Side-chain swaps in a minibinder against a guanylate kinase-like protein

The site posed a problem of mixed chemistry: a largely helical surface on which leucines, isoleucines and a tyrosine lay among aspartates, lysines and other polar groups. A binder had to cover the hydrophobic part without burying those polar groups unpartnered. The target was a guanylate kinase-like domain-containing protein from Tubulinosematidae, and the binder had 65 residues.

Target sequence: MLPKRIIISGASGSGKSTVINYLLEKYPEKFRLSVSHTTRKKREKETDHKEYHFISKEEFLRKIENNEMFEYQIFNNEYYGTSFAELNSCDKTTLFDLGKVGVEIARQNCISGIYISILCSHDLLLSNLIHRIGKENLNDKTLNDIYGRLEEYKRDESFFTGDLFDYKVFNISIDQLRKDVCNILNLELK

Starting design: MKAEELKNMTPEEFEKFIKEVKETGEIDPAFVYVVLLINGNEEHAEIFKKKYSPELVKKYEEILK

Predicted starting complex, target first:
Amino acid sequence: MLPKRIIISGASGSGKSTVINYLLEKYPEKFRLSVSHTTRKKREKETDHKEYHFISKEEFLRKIENNEMFEYQIFNNEYYGTSFAELNSCDKTTLFDLGKVGVEIARQNCISGIYISILCSHDLLLSNLIHRIGKENLNDKTLNDIYGRLEEYKRDESFFTGDLFDYKVFNISIDQLRKDVCNILNLELK
Amino acid sequence: MKAEELKNMTPEEFEKFIKEVKETGEIDPAFVYVVLLINGNEEHAEIFKKKYSPELVKKYEEILK
Repeated sequence: MLPKRIIISGASGSGKSTVINYLLEKYPEKFRLSVSHTTRKKREKETDHKEYHFISKEEFLRKIENNEMFEYQIFNNEYYGTSFAELNSCDKTTLFDLGKVGVEIARQNCISGIYISILCSHDLLLSNLIHRIGKENLNDKTLNDIYGRLEEYKRDESFFTGDLFDYKVFNISIDQLRKDVCNILNLELK
Repeated sequence: MKAEELKNMTPEEFEKFIKEVKETGEIDPAFVYVVLLINGNEEHAEIFKKKYSPELVKKYEEILK
């Protein structure tokens, strides 16, 4: 029986979006993705209320003041956060893509669910980050950004392998990652 | 560490650097080699290849493919 919530975490490039997208695509009747709020501007390919609820900084700060935000962080001077309303969806299992701070807050508040950490080798993480940027865009600046992300993962490795997670799944290949997650959730691999 | 620092090393400085990388494990050798390939630094790449197995070097080359 699926829980009310599944919390998925991992470094950017670890394969967590692969897991999330697989579950949403293959089991759309069972899962929904939590929609976070952000103050960054919507990109041309994004749709409001799909990737994020795109709101003003003033409205985000108002939500914080009114205790509507379960967790939030600031990246590049923009707010990102999860509202309490997302925690209580009733008809499907809600998938949450949370970073370190979000997972810590979820555990501190005793939020029930299955907590899954997606781990990967440093080599795979490097490969995925390069692919995301594109080889033609690699220069001193973007290489230094990649290095910074590798160092972040190294610093946070004890967190991602730590006791806040019910399961730690190592991303060896896409097929094995999907199989392992399906086994954890008692789902048939499709 | 910054990617541009690898450009400015002499071969002697790089040899010391890569020995330190291997001994300490503080810097990912995959990242070092990827930077050498992007910069086209053949001399440093040959020094790297002397310190790491051909299988590992080939694995790192595949990161850029």

All structures and outcomes here were computed, and no binding was measured.

In the starting model, the binder's F31, V34, V35 and I38, all on helix 3, lay against a patch formed by the target's L126, I130, L138, L143, I146, Y147 and L150. The binder's N-terminus and helix 1 met target D140, L143, N144 and Y147, while its helix 5 ran past target D123, L126, S127, I130 and K135. Each variant was made from the working design, the best one up to that point, and compared with it.

1. When A3→R was modeled, the complex was destabilized. The binder's A3, in helix 1, had rested on target L143 and made a backbone hydrogen bond to target N144. With arginine there, no reliable binding mode emerged. Target D140 might have offered a salt bridge, but a close backbone approach probably left little room for so long a side chain. Alanine stayed.

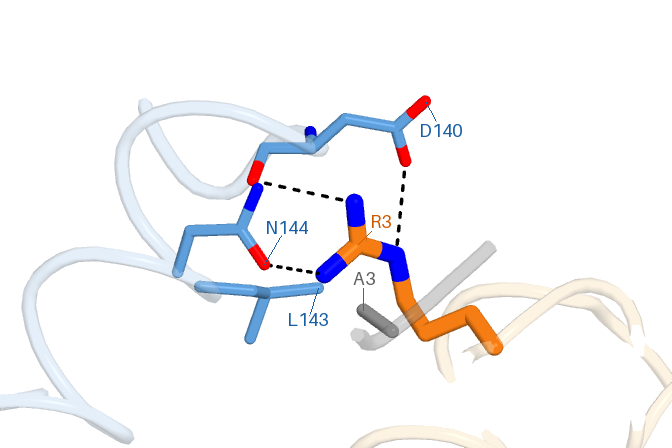
The A3→R swap near target D140, L143 and N144, with the old side chain in gray, the new one in orange and the target's residues in blue. Throughout, dashed lines are the polar contacts of just the one model drawn; the text follows the consensus of the predictions, so the two can differ.

2. With F31→Q applied, predicted binding was sharply reduced. The binder's F31 had sat in the middle of the hydrophobic patch, touching target L126, L143, I146, Y147 and L150, and the glutamine variant could not be placed with confidence. An amide would cover less of that surface and be costly to strip of water, which likely explains the loss. The swap was dropped.

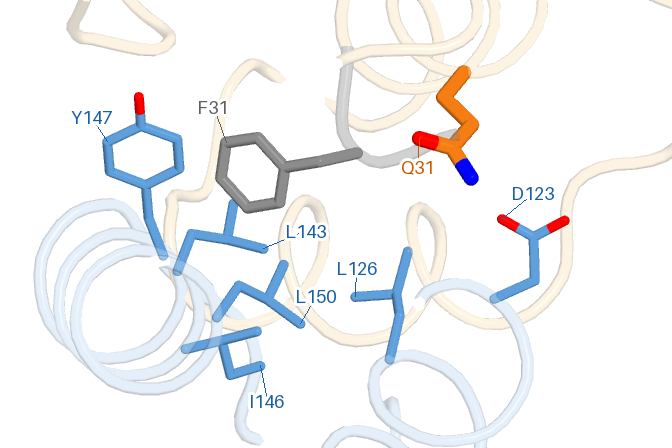
F31→Q laid onto the earlier design's pose, among target D123, L126, L143, I146, Y147 and L150.

3. The E26→K variant, set against the working design, was a stronger predicted binder. This binder loop residue made a backbone hydrogen bond to target K154 both before and after, and the binder's M1 gained a backbone hydrogen bond to target Y147. The lysine found no partner for its side chain, so the local contacts did not explain the gain, although a small shift of the whole binder may have contributed. K26 entered the working design.

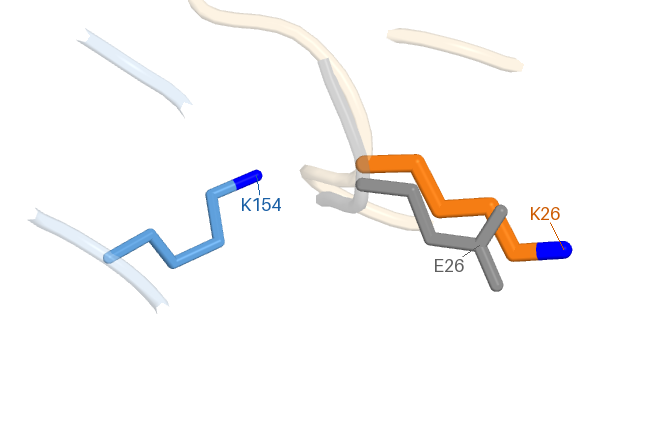
The E26→K swap beside target K154.

4. As a result of A30→V, much of the predicted affinity was lost. The binder's A30, on helix 3, had only grazed target D123 and L126, and valine left the docking uncertain. Light contact evidently need not mean spare room. A β-branched side chain could have crowded this spot, and it also suits a helix less well than alanine, which was retained.

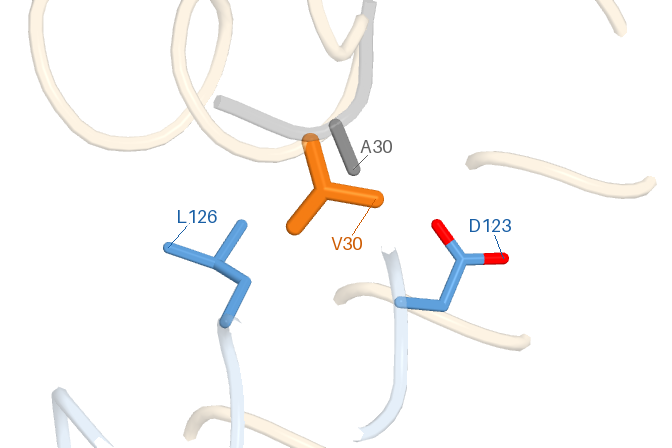
The A30→V swap next to target D123 and L126.

5. When Y60→P was modeled, the complex was severely destabilized. The binder's Y60, on helix 5, had hydrogen-bonded to both the side chain and backbone of target D123 while lying against D123, L126 and I130. The variant had no dependable pose. Proline removed the ring and its hydroxyl and probably distorted the helix too, so these effects could not be separated. It was rejected.

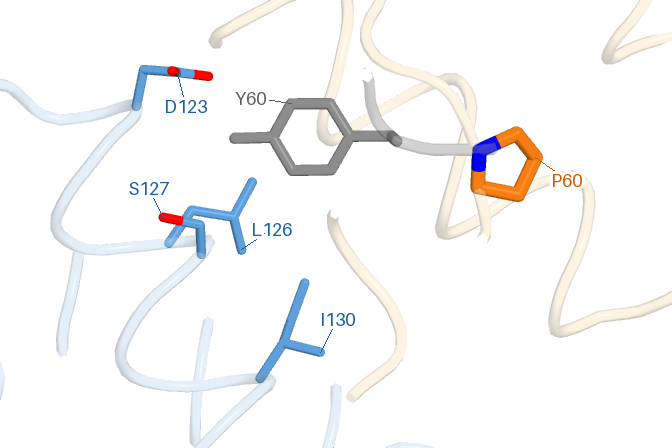
Y60→P laid onto the earlier design's pose, with target D123, L126, S127 and I130.

6. With I27→L applied, binding was presumably reduced. In the binder's loop, I27 had just brushed target Y147, whereas leucine made fuller contact with it. The contacts therefore gave no reason for the decline. Leucine's different branching may have fitted the loop less well, and more contact was no guarantee of a better complex. Isoleucine remained.

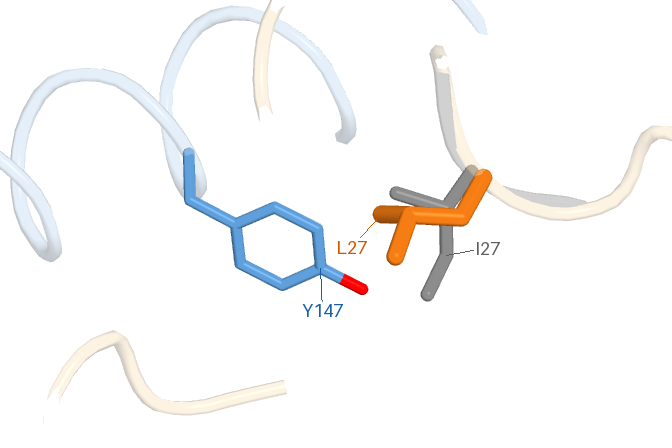
The I27→L swap against target Y147.

7. The variant combining K26→R and Y60→H was predicted to bind far more weakly than the working design. The binder's K26 had held target K154 through its backbone, and its Y60 had engaged target D123, L126 and I130; afterward no trustworthy arrangement was found. Histidine's shorter reach is a plausible cause, since it could hardly reproduce tyrosine's bonds to D123, but the arginine was never tested alone. Neither swap was kept.

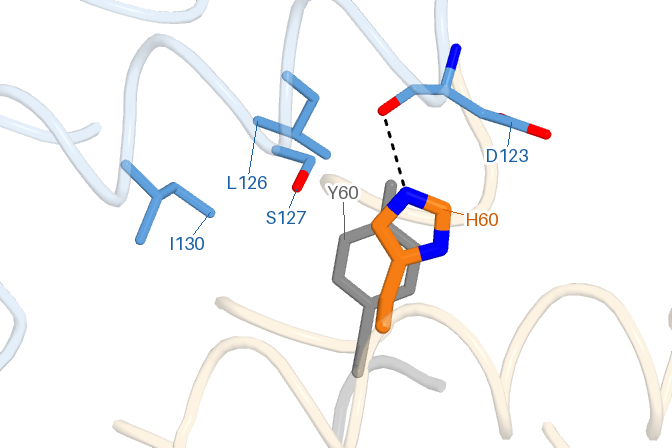
The Y60→H swap facing target D123, L126, S127 and I130.

8. As a result of L64→M, predicted affinity fell steeply. In the working design, the binder's L64, near the end of helix 5, had made only glancing contact with target I130, K135 and L138. Methionine kept the hydrophobic character, yet gave no convincing complex. Such slight contacts hardly accounted for so large a change, though leucine's shape may have helped to seat the helix. L64 stayed.

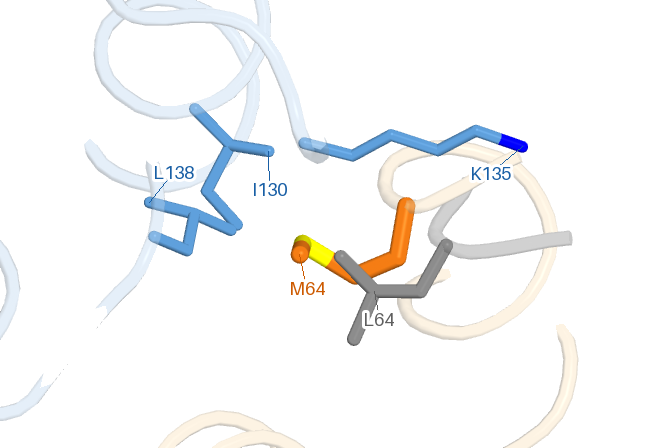
L64→M laid onto the earlier design's pose, near target I130, K135 and L138.

9. When M1→I and A3→F were modeled together, the complex was greatly destabilized. The binder's M1 had lain on target Y147 and hydrogen-bonded to it through the backbone, but isoleucine kept no consistent contact. F3 pressed against target D140, L143 and N144 without alanine's backbone bond to N144. The binder also lost the hydrogen bond from E4 to target N144 and the salt bridge from K7 to target D140. New contacts from binder G25 to target K154 and binder I63 to target S127 did not compensate. The ring may have levered helix 1 off its polar partners, in keeping with variant 1, but either swap could have contributed. Both were discarded.

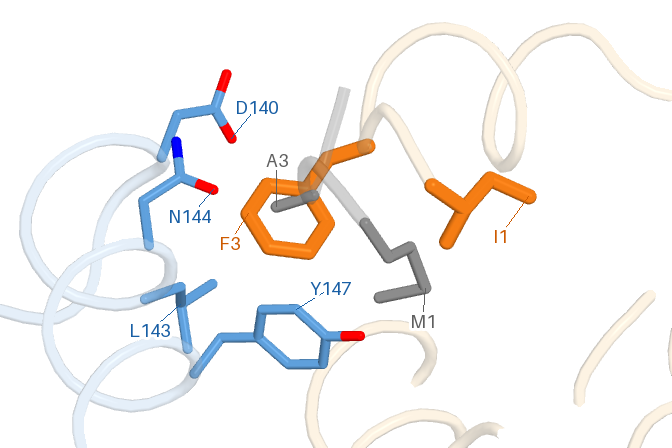
The A3→F and M1→I swaps, with target D140, L143, N144 and Y147.

10. With L64→F applied, expected binding was greatly reduced. An aromatic ring might have extended the binder's light contacts with target I130, K135 and L138, but the model no longer settled on a credible pose. Together with methionine, this suggested that the position needed leucine's particular shape, and that hydrophobicity alone was insufficient. The working design was unchanged.

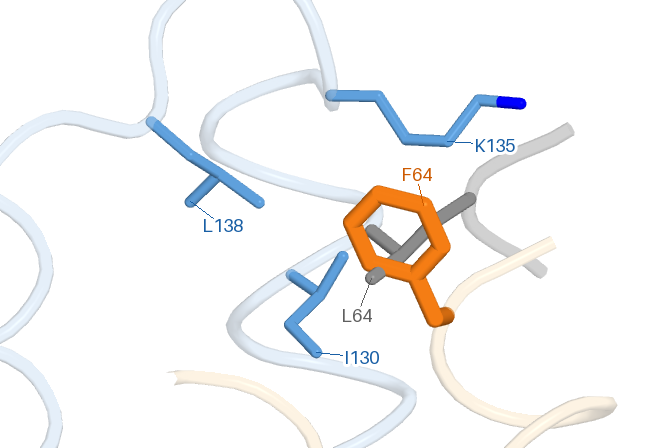
The L64→F swap beside target I130, K135 and L138.

11. The F31→W variant was a stronger predicted binder than the working design. Tryptophan kept the contacts with target L143, Y147 and L150, gave up those with L126 and I146, and added a hydrogen bond to the backbone of L143. Elsewhere, binder K2 came against target N144 and binder N39 bonded to target D140, while M1 lost its backbone bond to target Y147 and A3 left target L143. Indole probably suited the patch because it offered a hydrogen-bond donor on a broad nonpolar surface, which glutamine lacked. W31 was carried forward.

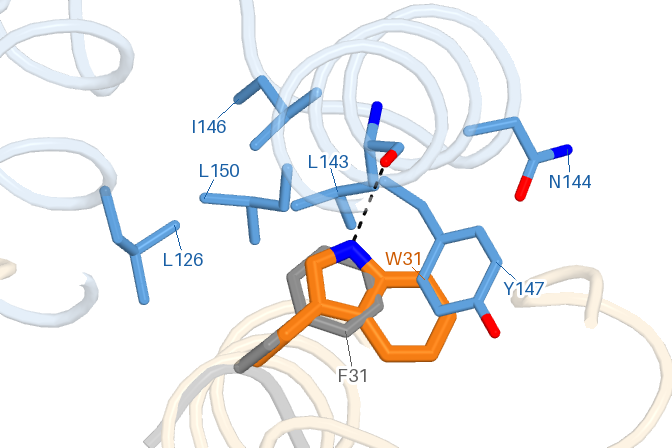
The F31→W swap among target L126, L143, N144, I146, Y147 and L150.

12. As a result of K2→M and I27→S, predicted affinity was neither clearly gained nor lost. At binder position 2, methionine touched target N144 as lysine had. At position 27, serine skimmed target Y147, much as isoleucine had, and also K154. Neither the charge of K2 nor the bulk of I27 seemed essential, although opposing effects could have canceled. The working design kept K2 and I27.

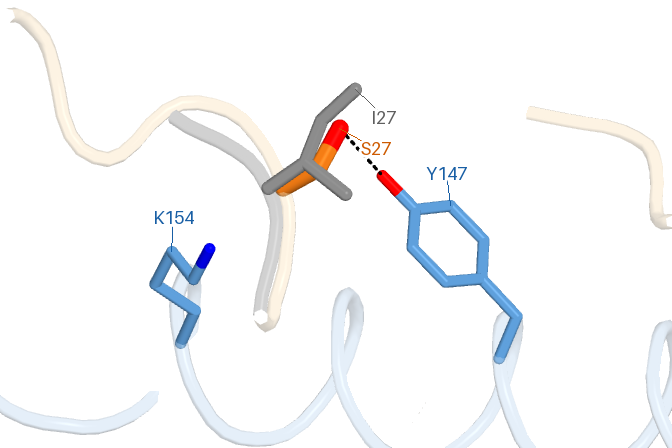
The I27→S swap near target Y147 and K154.

13. When V34→A was modeled, the complex lost stability. The binder's V34, on helix 3, had sat against target I130. Alanine no longer reached it and made only marginal contact with target L143. Removing two methyl groups probably left a gap in the hydrophobic packing, and valine was kept.

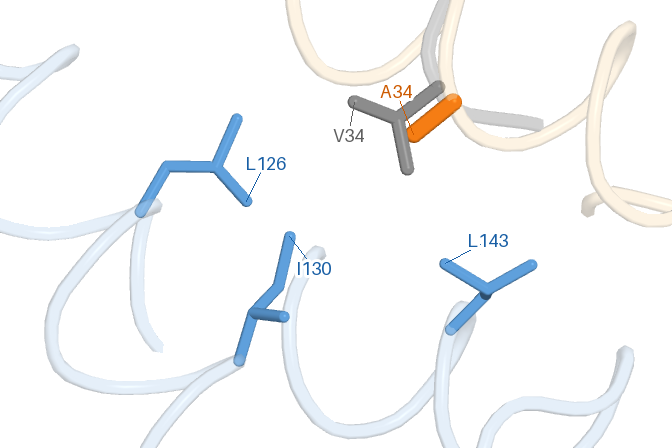
The V34→A swap, with target L126, I130 and L143.

14. With V34→Y applied, binding was presumably much reduced. Where the binder's valine had fitted against target I130, tyrosine yielded no well-defined complex. The ring was probably too large for the space. Since alanine had also fared worse, the position appeared to want a side chain of about valine's size, and V34 stayed.

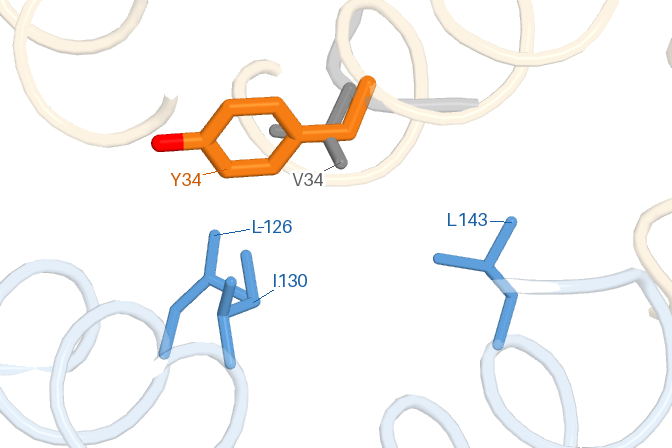
The V34→Y swap, with target L126, I130 and L143.

15. The variant carrying D28→F and N39→H was predicted to bind more strongly than the working design. The binder's D28, in the loop before helix 3, had touched target L150 while sitting close to the like charge of target D123. Phenylalanine removed that pairing and spread across target H122, Y147, L150, E151 and K154. On helix 3, H39 preserved asparagine's hydrogen bond to target D140. Binder K26 lost its backbone bond to target K154, and binder K59 its packing against target D123. Relief of repulsion and wider coverage offer a reasonable explanation, but neither swap was isolated. Both joined the working design.

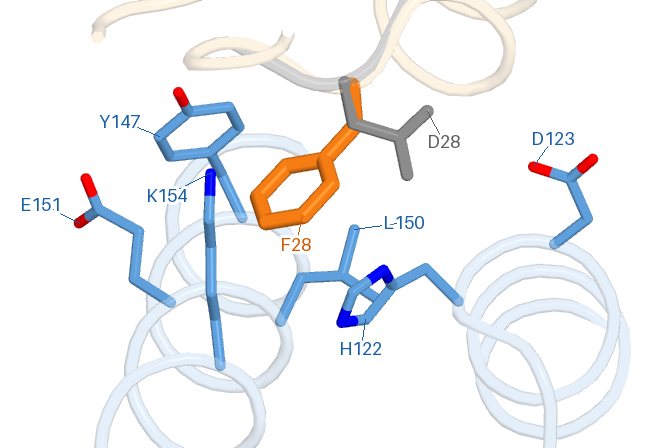
The D28→F swap among target H122, D123, Y147, L150, E151 and K154.

16. As a result of the reversion W31→F, some predicted affinity was lost. The binder's W31 had by now been touching target L126 as well as L143, Y147 and L150. Phenylalanine kept these and added I146, but could not hydrogen-bond to the L143 backbone. Binder F28 moved off target Y147 and L150 toward D123, and K2 left target N144, while A3 regained target L143 and K26 its backbone bond to target K154. Tryptophan thus seemed to supply a useful bond and perhaps to position the F28 ring. It was retained.

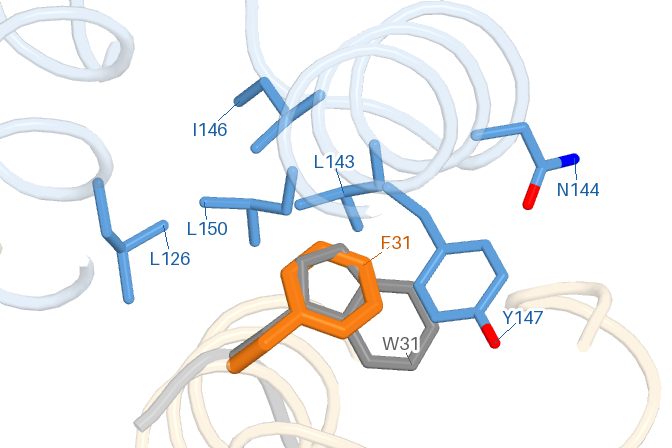
The W31→F swap among target L126, L143, N144, I146, Y147 and L150.

The best design overall was variant 15, which carried E26→K, D28→F, F31→W and N39→H. It had a confidently modeled interface and was predicted to bind far better than the starting design.

Final design: MKAEELKNMTPEEFEKFIKEVKETGKIFPAWVYVVLLIHGNEEHAEIFKKKYSPELVKKYEEILK

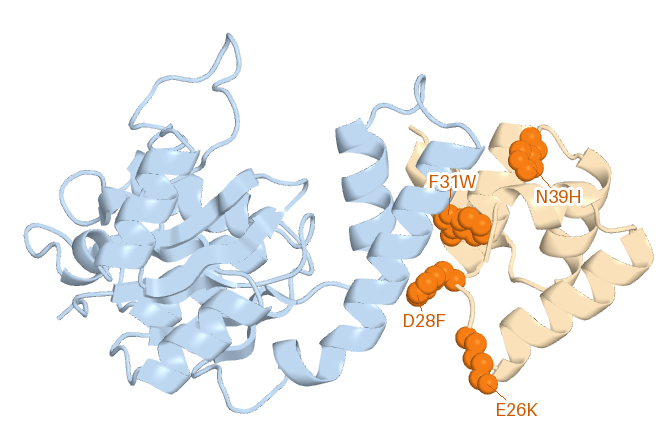
The whole final complex, with the target in pale blue, the binder in pale orange and the side chains that differ from the start as orange spheres.

For this target, the predictions favored a hydrophobic center with closely matched side chains. Binder position 31 wanted a large aromatic over target L126, L143, Y147 and L150, preferably tryptophan with its bond to the L143 backbone. Beside it, F28 covered the stretch from target H122 to Y147, L150, E151 and K154, although its benefit was seen only together with H39. Binder V34 fitted target I130, while V35 and I38, which were never varied, covered target L143 and L138.

Around that center, the favored design kept polar partners for the target's D140 (binder K7 and H39) and N144 (binder E4 and the A3 backbone). Lysine was preferred to glutamate at binder position 26, for unclear reasons. The models also favored keeping alanine at binder positions 3 and 30, tyrosine at 60, and leucine at 64 against target I130 and K135. They argued against extra bulk at 3, 30 and 34, a smaller residue at 34, glutamine at 31, proline in helix 5, methionine or phenylalanine at 64, and probably an acidic side chain close to target D123.